Editing a nanobody against riboflavin synthase

Target, riboflavin synthase from Halogeometricum pallidum: MYKRQVQGHVDTTATVTGIERVGDDWFFEFDLPESIAKYVVQKGSVCLDGISLTVADRRENDFSVAVVPTTYEVTTLSEKSAGDPVHVEVDVVAKYVENMVSGYADALAR

Starting nanobody: DVQLQESGGGLVQAGGSLRLSCAASGSIDSFSIVGWWRQAPGKEREFVARISSAGDTYLADSVKGRFTISIDSAENTLALQMNRLKPEDTAVYYCFAFRRRTYWGQGTQVTVSS

The predicted pose of the binder on its target:
């Protein structure tokens, strides 16, 4: 496992669990590594193999993105298959907001 | 193993309406995307409409403004409301669900007569 010493700081690796074209768009599904699960939110931003994408769906153990045809065609996403890895980077703002909310929730539970 | 079962197809006159339903053996909300495709005789299957678990909808240009797609979580069903039907809408309509792999229903016939 590569440490995040390469350009752009990789948070973790996720695995493609499904790919399907529905209408014009390509839908990619990925497992959701526990280490980043808190930072991957529906309609949020995630960076996959250096490609900034919007989270279309976020479930307990997986997430998906919708990829427009032009992005699919000009990126490495067109070369992916189920079982393939991707490097995941999550939004730094999401990490800060999560930290704030967790502290607040703990205070309320007391 | 997911099973999808369509209902609501039939014969209708041009300008009329039909409502298709799709029941899933598992939770319909568990899929990344669900939707409808249709296939007219001698043609390839074509996309009609999709809806995500977040409620985001997208419809093919040929049906925009006439068709509406929705999920009823309480009934665990996917619906397609088809208004102002045209003879060109005649096809077998397939329920479609995607999570990790693709699941298809067996199809329901919609026939629009002039």
């Amino acid at each position: 496992m590569y440490k995040r010493q390469v350009q752009g700081h990789v948070d973790t690796t996720a695995t493609v669990t499904g790919i399907e074209r529905v209408g014009d768009d390509w839908f990619f599904e990925f497992d959701l590594p526990e280490s980043i699960a808190k930072y991957v939110v529906q309609k949020g931003s995630v960076c996959l193999d250096g490609i900034s994408l919007t989270v279309a769906d976020r479930r307990e153990n997986d997430f998906s993105v919708a990829v427009v045809p032009t992005t699919y065609e000009v990126t490495t996403l067109s070369e992916k298959s189920a079982g393939d890895p991707v490097h995941v980077e999550v939004d730094v703002v999401a990490k800060y907001v999560e930290n704030m909310v967790s502290g607040y929730a703990d205070a309320l539970a007391r | 193993d997911v099973q999808l079962q369509e209902s609501g197809g039939g014969l209708v006159q041009a300008g009329g309406s039909l409502r298709l339903s799709c029941a899933a053996s598992g939770s319909i909300d568990s899929f990344s995307i669900v939707g409808w495709w249709r296939q007219a005789p001698g043609k390839e299957r074509e996309f009609v409409a999709r809806i995500s678990s977040a409620g985001d909808t997208y419809l093919a240009d040929s049906v925009k403004g006439r068709f509406t797609i929705s999920i009823d979580s309480a009934e665990n069903t996917l619906a397609l409301q088809m208004n102002r039907l045209k003879p060109e809408d005649t096809a077998v309509y397939y329920c479609f669900a995607f999570r990790r792999r693709t699941y298809w229903g067996q199809g329901t016939q919609v026939t629009v007569s002039s």

The site is mostly beta strand, running along target T17 to V22 and taking in F27, E29, K43, D57 and D62, with G23, D24, Q42 and R59 in nearby loops. Numbering is sequential along each chain, with no antibody scheme. All structures and binding effects here are computed best guesses, and none is measured. The baseline is the best design so far, and edits are always on the binder.

1. F31S, F96M and R100N. In CDR1, F31 grazes target D57 and R59. In CDR3, F96 rests on target V22, and the R100 backbone hydrogen-bonds to target E29. The variant's affinity probably sinks far below the baseline. No reliable pose emerges, so there are no new contacts to show which edit is responsible.

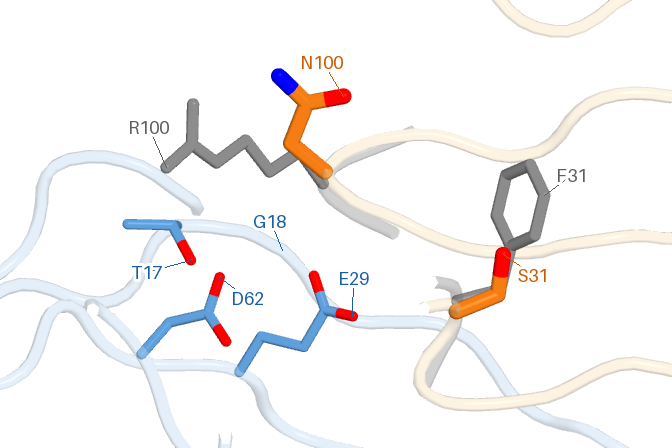
R100N and F31S overlaid on the earlier pose, with old side chains gray, new ones orange, and target T17, G18, E29 and D62 blue. Throughout, dashed lines are the polar contacts of just the one model drawn; the text counts only contacts that most of the models share.

2. F96M alone, replacing the ring that lies against target V22. The edit improves predicted binding and enters the baseline. Methionine keeps that contact, and binder F31 gains a backbone hydrogen bond to target R59. A flexible hydrophobic chain may let the binder settle more comfortably. This also points suspicion in step 1 toward the other edits.

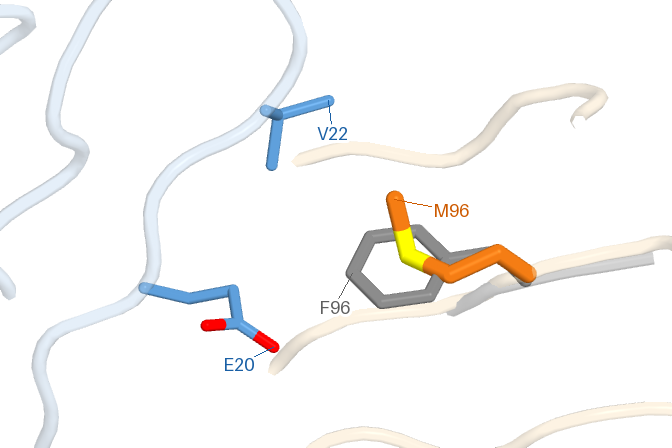
F96M beside target E20 and V22.

3. D29L, I33V and R100G. In CDR1, D29 brushes target R59 and I33 sits on target V22 and F27. R100 now leans on target T17 as well as bonding to E29. Introducing these edits decreases predicted affinity. V33 keeps both partners and G100 keeps the backbone bond, but the T17 contact goes and L29 finds no steady partner. Binder S30 and F31 lose their backbone bonds to target R59. These losses plausibly outweigh new packing between binder Y58 and target D24.

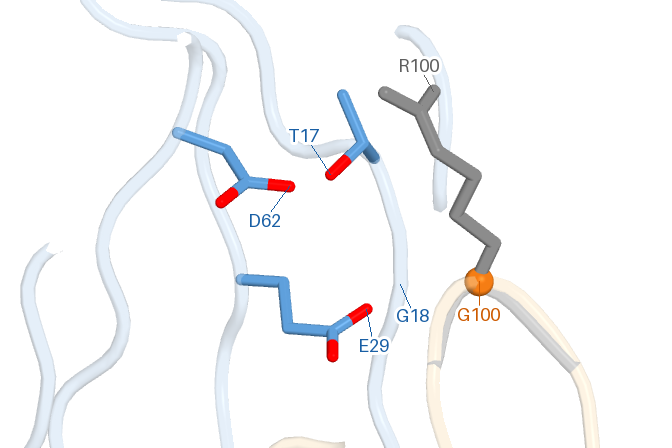
R100G near target T17, G18, E29 and D62.

4. F98G, R100A and T102I, all in CDR3. F98 covers target G18, I19, E20, F27 and E29, R100 touches target T17 and E29, and T102 hydrogen-bonds to target E20. Relative to the baseline, predicted affinity decreases sharply. The complex has no dependable pose. Losing the broad ring contact is a likely cause, though T102I also removes a bonding hydroxyl.

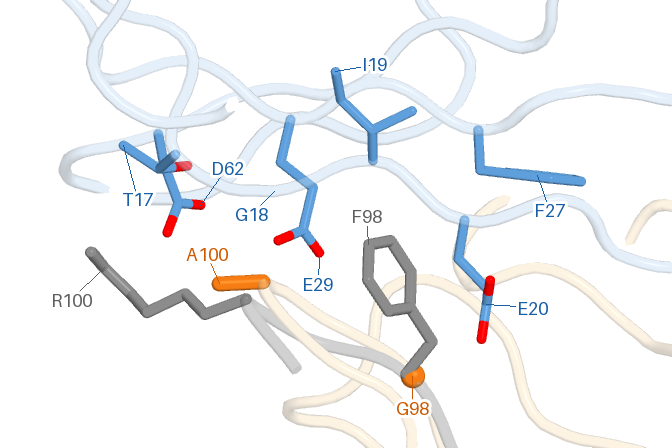
F98G and R100A overlaid on the earlier pose, with target T17 to E20, F27 and E29.

5. S53R, R99M and R100E. S53 in CDR2 hydrogen-bonds to target D57. R99 lies against target E29 and forms a salt bridge with D62, despite the like charge of R59 nearby. R100 meets target T17 and E29. Here's my read: probably a large loss in affinity. The binder's placement becomes uncertain. Removing two positive charges and adding a negative one may suit this acidic patch poorly, and R53 could crowd its site.

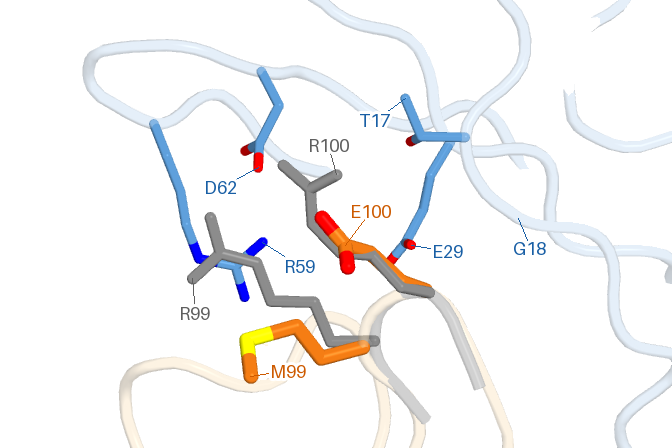
R100E and R99M overlaid on the earlier pose, near target E29, R59 and D62.

6. Y58N, at a CDR2 tyrosine that hydrogen-bonds to target D24. The variant's affinity probably stays level with the baseline, which stands. The shorter asparagine makes no lasting target contact, suggesting that this bond contributes little.

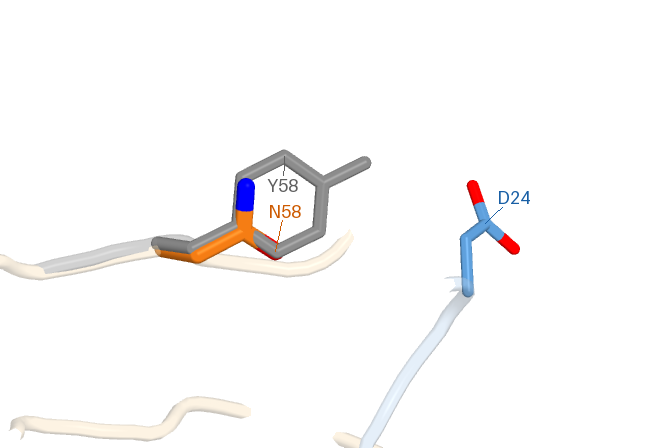
Y58N beside target D24.

7. S53Q, at the serine bonded to target D57. The edit has no real effect on predicted binding and is not kept. Glutamine only skims target D57 and R59, while binder S30 loses its bond to target R59 and binder R100 leaves target T17. The contacts don't explain why this costs so little.

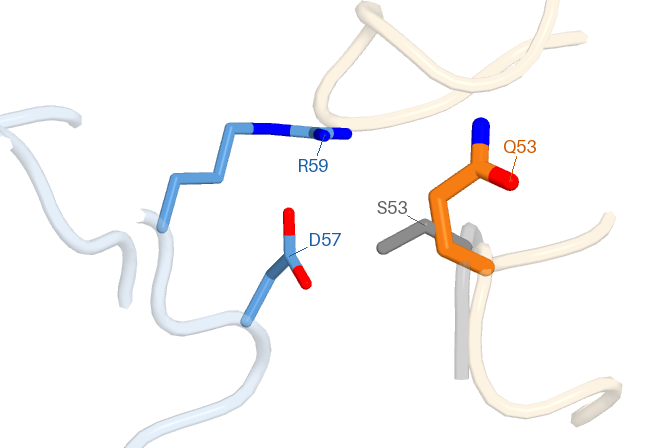
S53Q near target D57 and R59.

8. I33L and R99K. I33 packs against target V22 and F27, while R99 touches target E29 and pairs with D62. Introducing these edits greatly decreases predicted affinity. No trustworthy pose remains, although both swaps are conservative. Leucine branches farther from the backbone, and lysine lacks arginine's flat, multi-donor tip, so either could spoil a close fit.

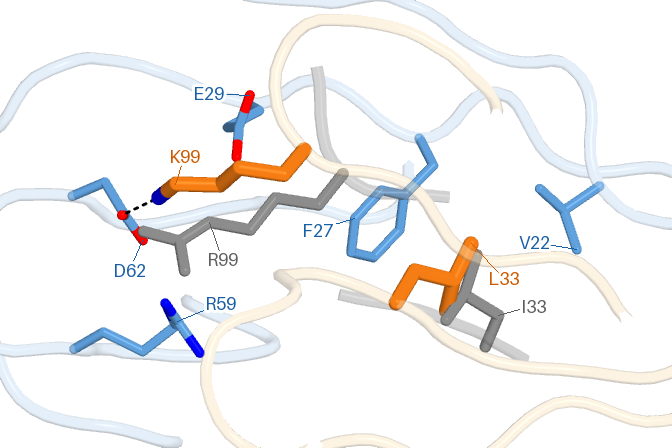
R99K and I33L with target V22, F27, E29, R59 and D62.

9. I33L, R50N and F98W. I33 touches target V22 and F27, and F98 spans target G18 to E20, F27 and E29. R50 in CDR2 lies along target V22, D25 and F27, bonding to the V22 backbone and forming a salt bridge with D25. Predicted affinity decreases steeply from the baseline. The pose is unresolved. Asparagine lacks arginine's reach and charge, tryptophan may be too bulky, and I33L is already suspect.

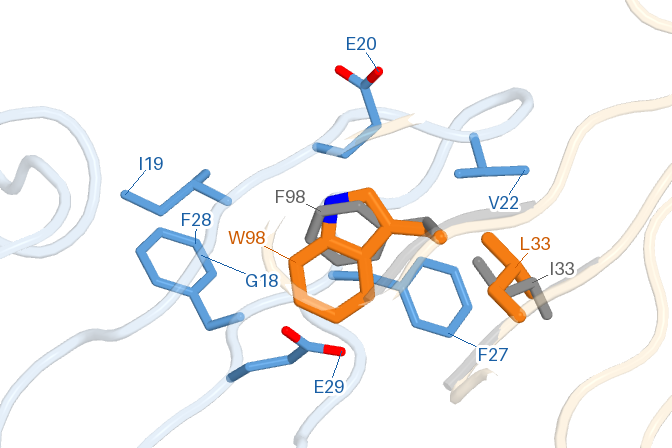
F98W and I33L overlaid on the earlier pose, with target G18 to E20, V22 and F27 to E29.

10. F31M, Y58F and R100H. The F31 backbone bonds to target R59, Y58 bonds to target D24, and R100 contacts target T17 and E29. My read: probably a loss in affinity. M31 keeps the backbone bond, while F58 loses touch with target D24. H100 adds a hydrogen bond to target E29 but gives up T17. Since step 6 tolerated losing the D24 bond, I suspect position 31 or 100, perhaps through loss of arginine's charge.

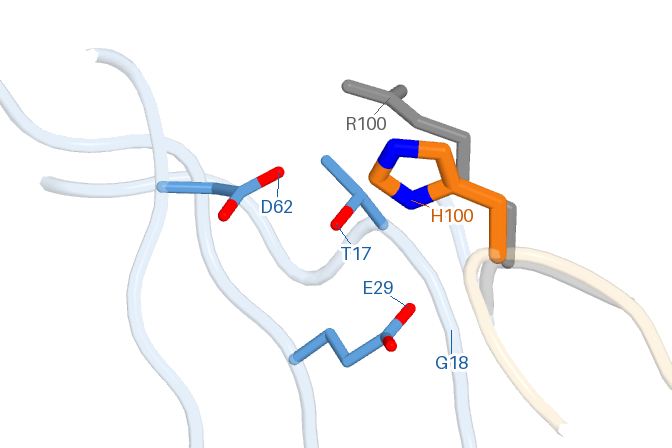
R100H near target T17, G18, E29 and D62.

11. I33V and A54D. I33 rests on target V22 and F27, and A54 in CDR2 touches target Q42. The variant's affinity probably rises above the baseline, so both edits carry forward. V33 keeps its partners, and D54 forms a salt bridge with target K43 as binder D56 loses its own. Binder R50 gives up its bond to the target V22 backbone and its packing on D25. A better-placed charge pair could explain the gain, but neither edit is tested alone.

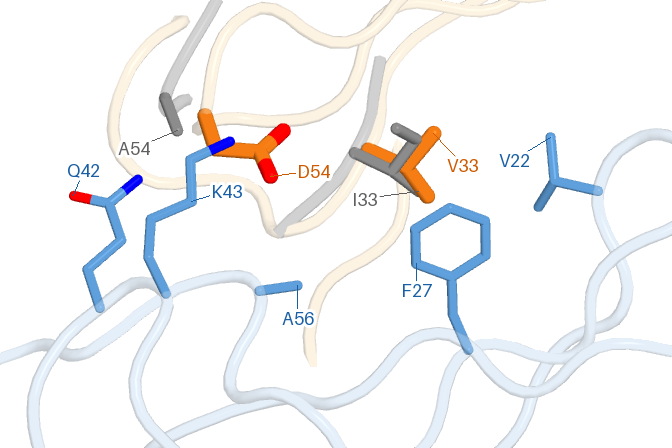
I33V and A54D with target V22, F27, Q42, K43 and A56.

12. S52E and F98T. S52 in CDR2 touches target F27, as does F98, which also covers target G18 to E20 and E29. Together the edits greatly weaken predicted binding. No convincing pose is found. Threonine probably covers too little of the strand, and glutamate would put a charge against a hydrophobic ring.

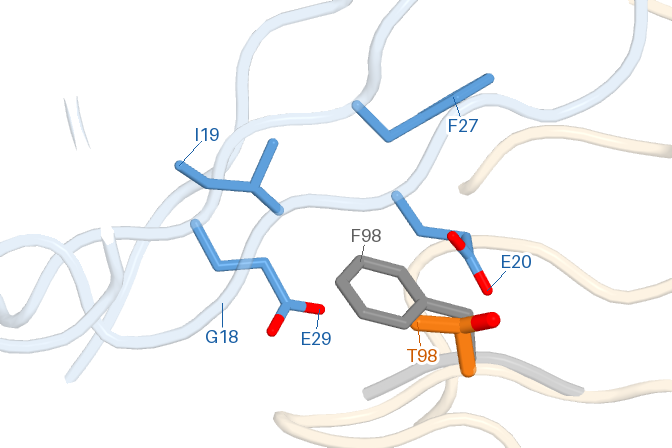
F98T overlaid on the earlier pose, with target G18 to E20, F27 and E29.

13. D29Y, S52I and Y58N. D29 now has no steady partner, S52 touches target F27, and Y58 lies on target G23 and D24, bonding to the latter. Introducing these edits increases predicted affinity, and all three join the baseline. I52 packs against target F27, Y29 grazes target D57 and R59, and N58 barely reaches target G23 and D24. Binder S53 gains a bond to target Q42, and binder D54 packs against target K43. A larger hydrophobic partner for F27 is a plausible benefit, although the credit cannot be separated.

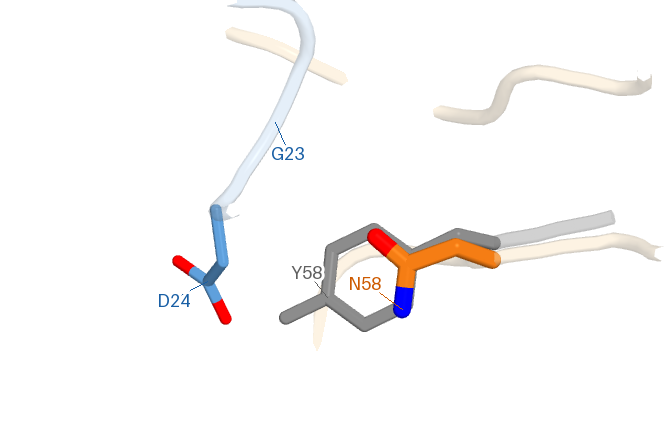
Y58N beside target G23 and D24.

14. Y29D and S32V, both in CDR1. Y29 skims target D57 and R59, while S32 rests on target E29 and hydrogen-bonds to E29 and R59. Against the baseline, predicted affinity decreases. V32 packs against target F27, E29 and S64 but loses serine's bonds, and binder F98 leaves target E29. Binder D29 and S30 gain backbone bonds to target R59, and binder R99 gains a salt bridge to target E29. These apparently cannot make up for the lost hydroxyl, the lost tyrosine, or both.

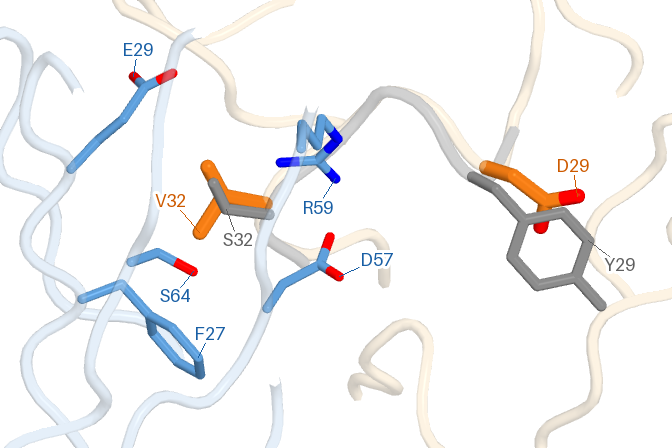
S32V and Y29D with target F27, E29, D57, R59 and S64.

15. F98R and R99Y. F98 covers target G18 to E20, F27 and E29, while R99 lies against target R59 and pairs with D62. My read: probably a major loss in affinity. The binder has no well-defined placement. Exchanging the aromatic and charged positions likely disrupts both the packing and the salt bridge.

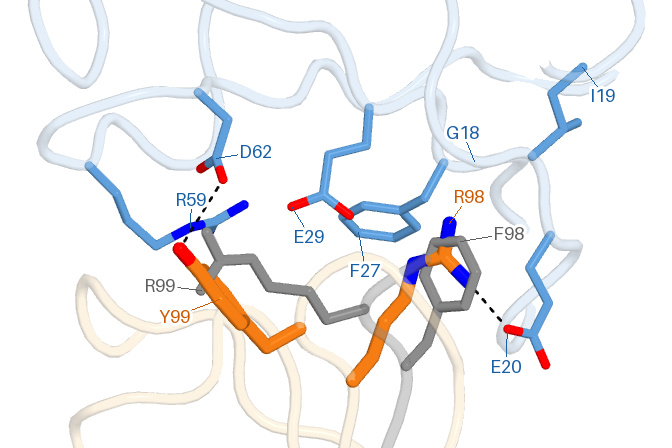
F98R and R99Y with target G18 to E20, F27, E29, R59 and D62.

16. S30N and F98Y. S30 in CDR1 just reaches target R59, and F98 lies across target G18 to E20, F27 and E29. The variant's affinity probably sinks far below the baseline. The pose cannot be trusted. There may be no room for even an added hydroxyl on the ring, though S30N could also disturb CDR1.

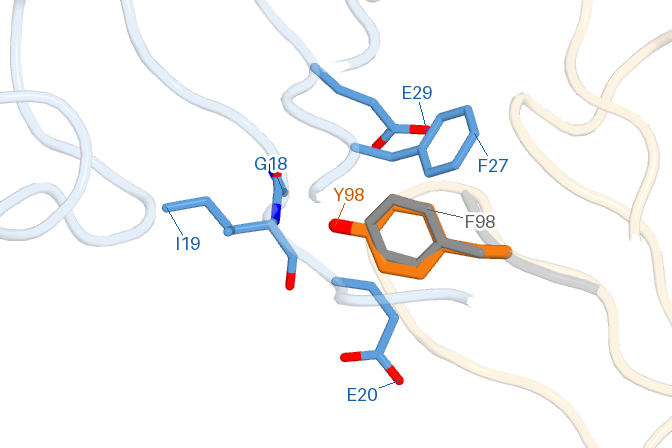
F98Y overlaid on the earlier pose, with target G18 to E20, F27 and E29.

The best design comes from step 13 and carries D29Y, I33V, S52I, A54D, Y58N and F96M. Its interface is confidently modelled, and it is predicted to bind far better than the start.

Final nanobody: DVQLQESGGGLVQAGGSLRLSCAASGSIYSFSVVGWWRQAPGKEREFVARIISDGDTNLADSVKGRFTISIDSAENTLALQMNRLKPEDTAVYYCMAFRRRTYWGQGTQVTVSS

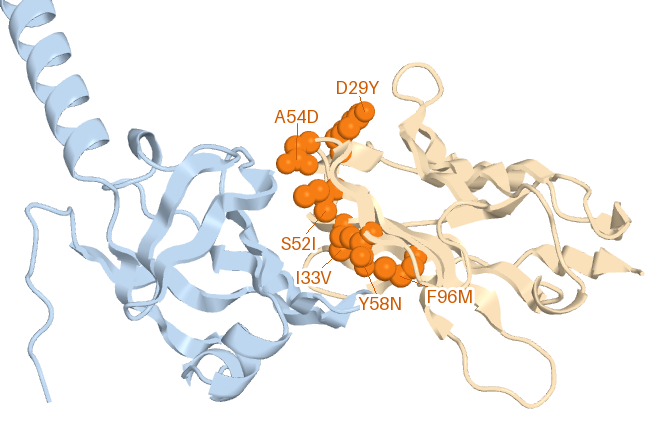
The final complex, with the target pale blue, the binder pale orange and the changed side chains as orange spheres.

For this target, the predictions favor a well-fitted hydrophobic cover over V22 and F27, supplied by binder V33, F47, I52, M96 and F98. Phenylalanine looks especially important at binder 98: every variant replacing it loses its pose, though each also carries other edits.

Around that cover, they favor arginines at binder 50 and 99 for target D25 and D62, with R100 retained near target E29. Hydroxyls at binder 32 and 102 bond to target E29 and E20, and an acidic residue at binder 54 sits by target K43. Binder 53 and 58 appear more forgiving. The changes to avoid, judging from combined edits, are resizing binder F98, replacing those arginines, putting leucine at binder 33, and placing a charge against target F27.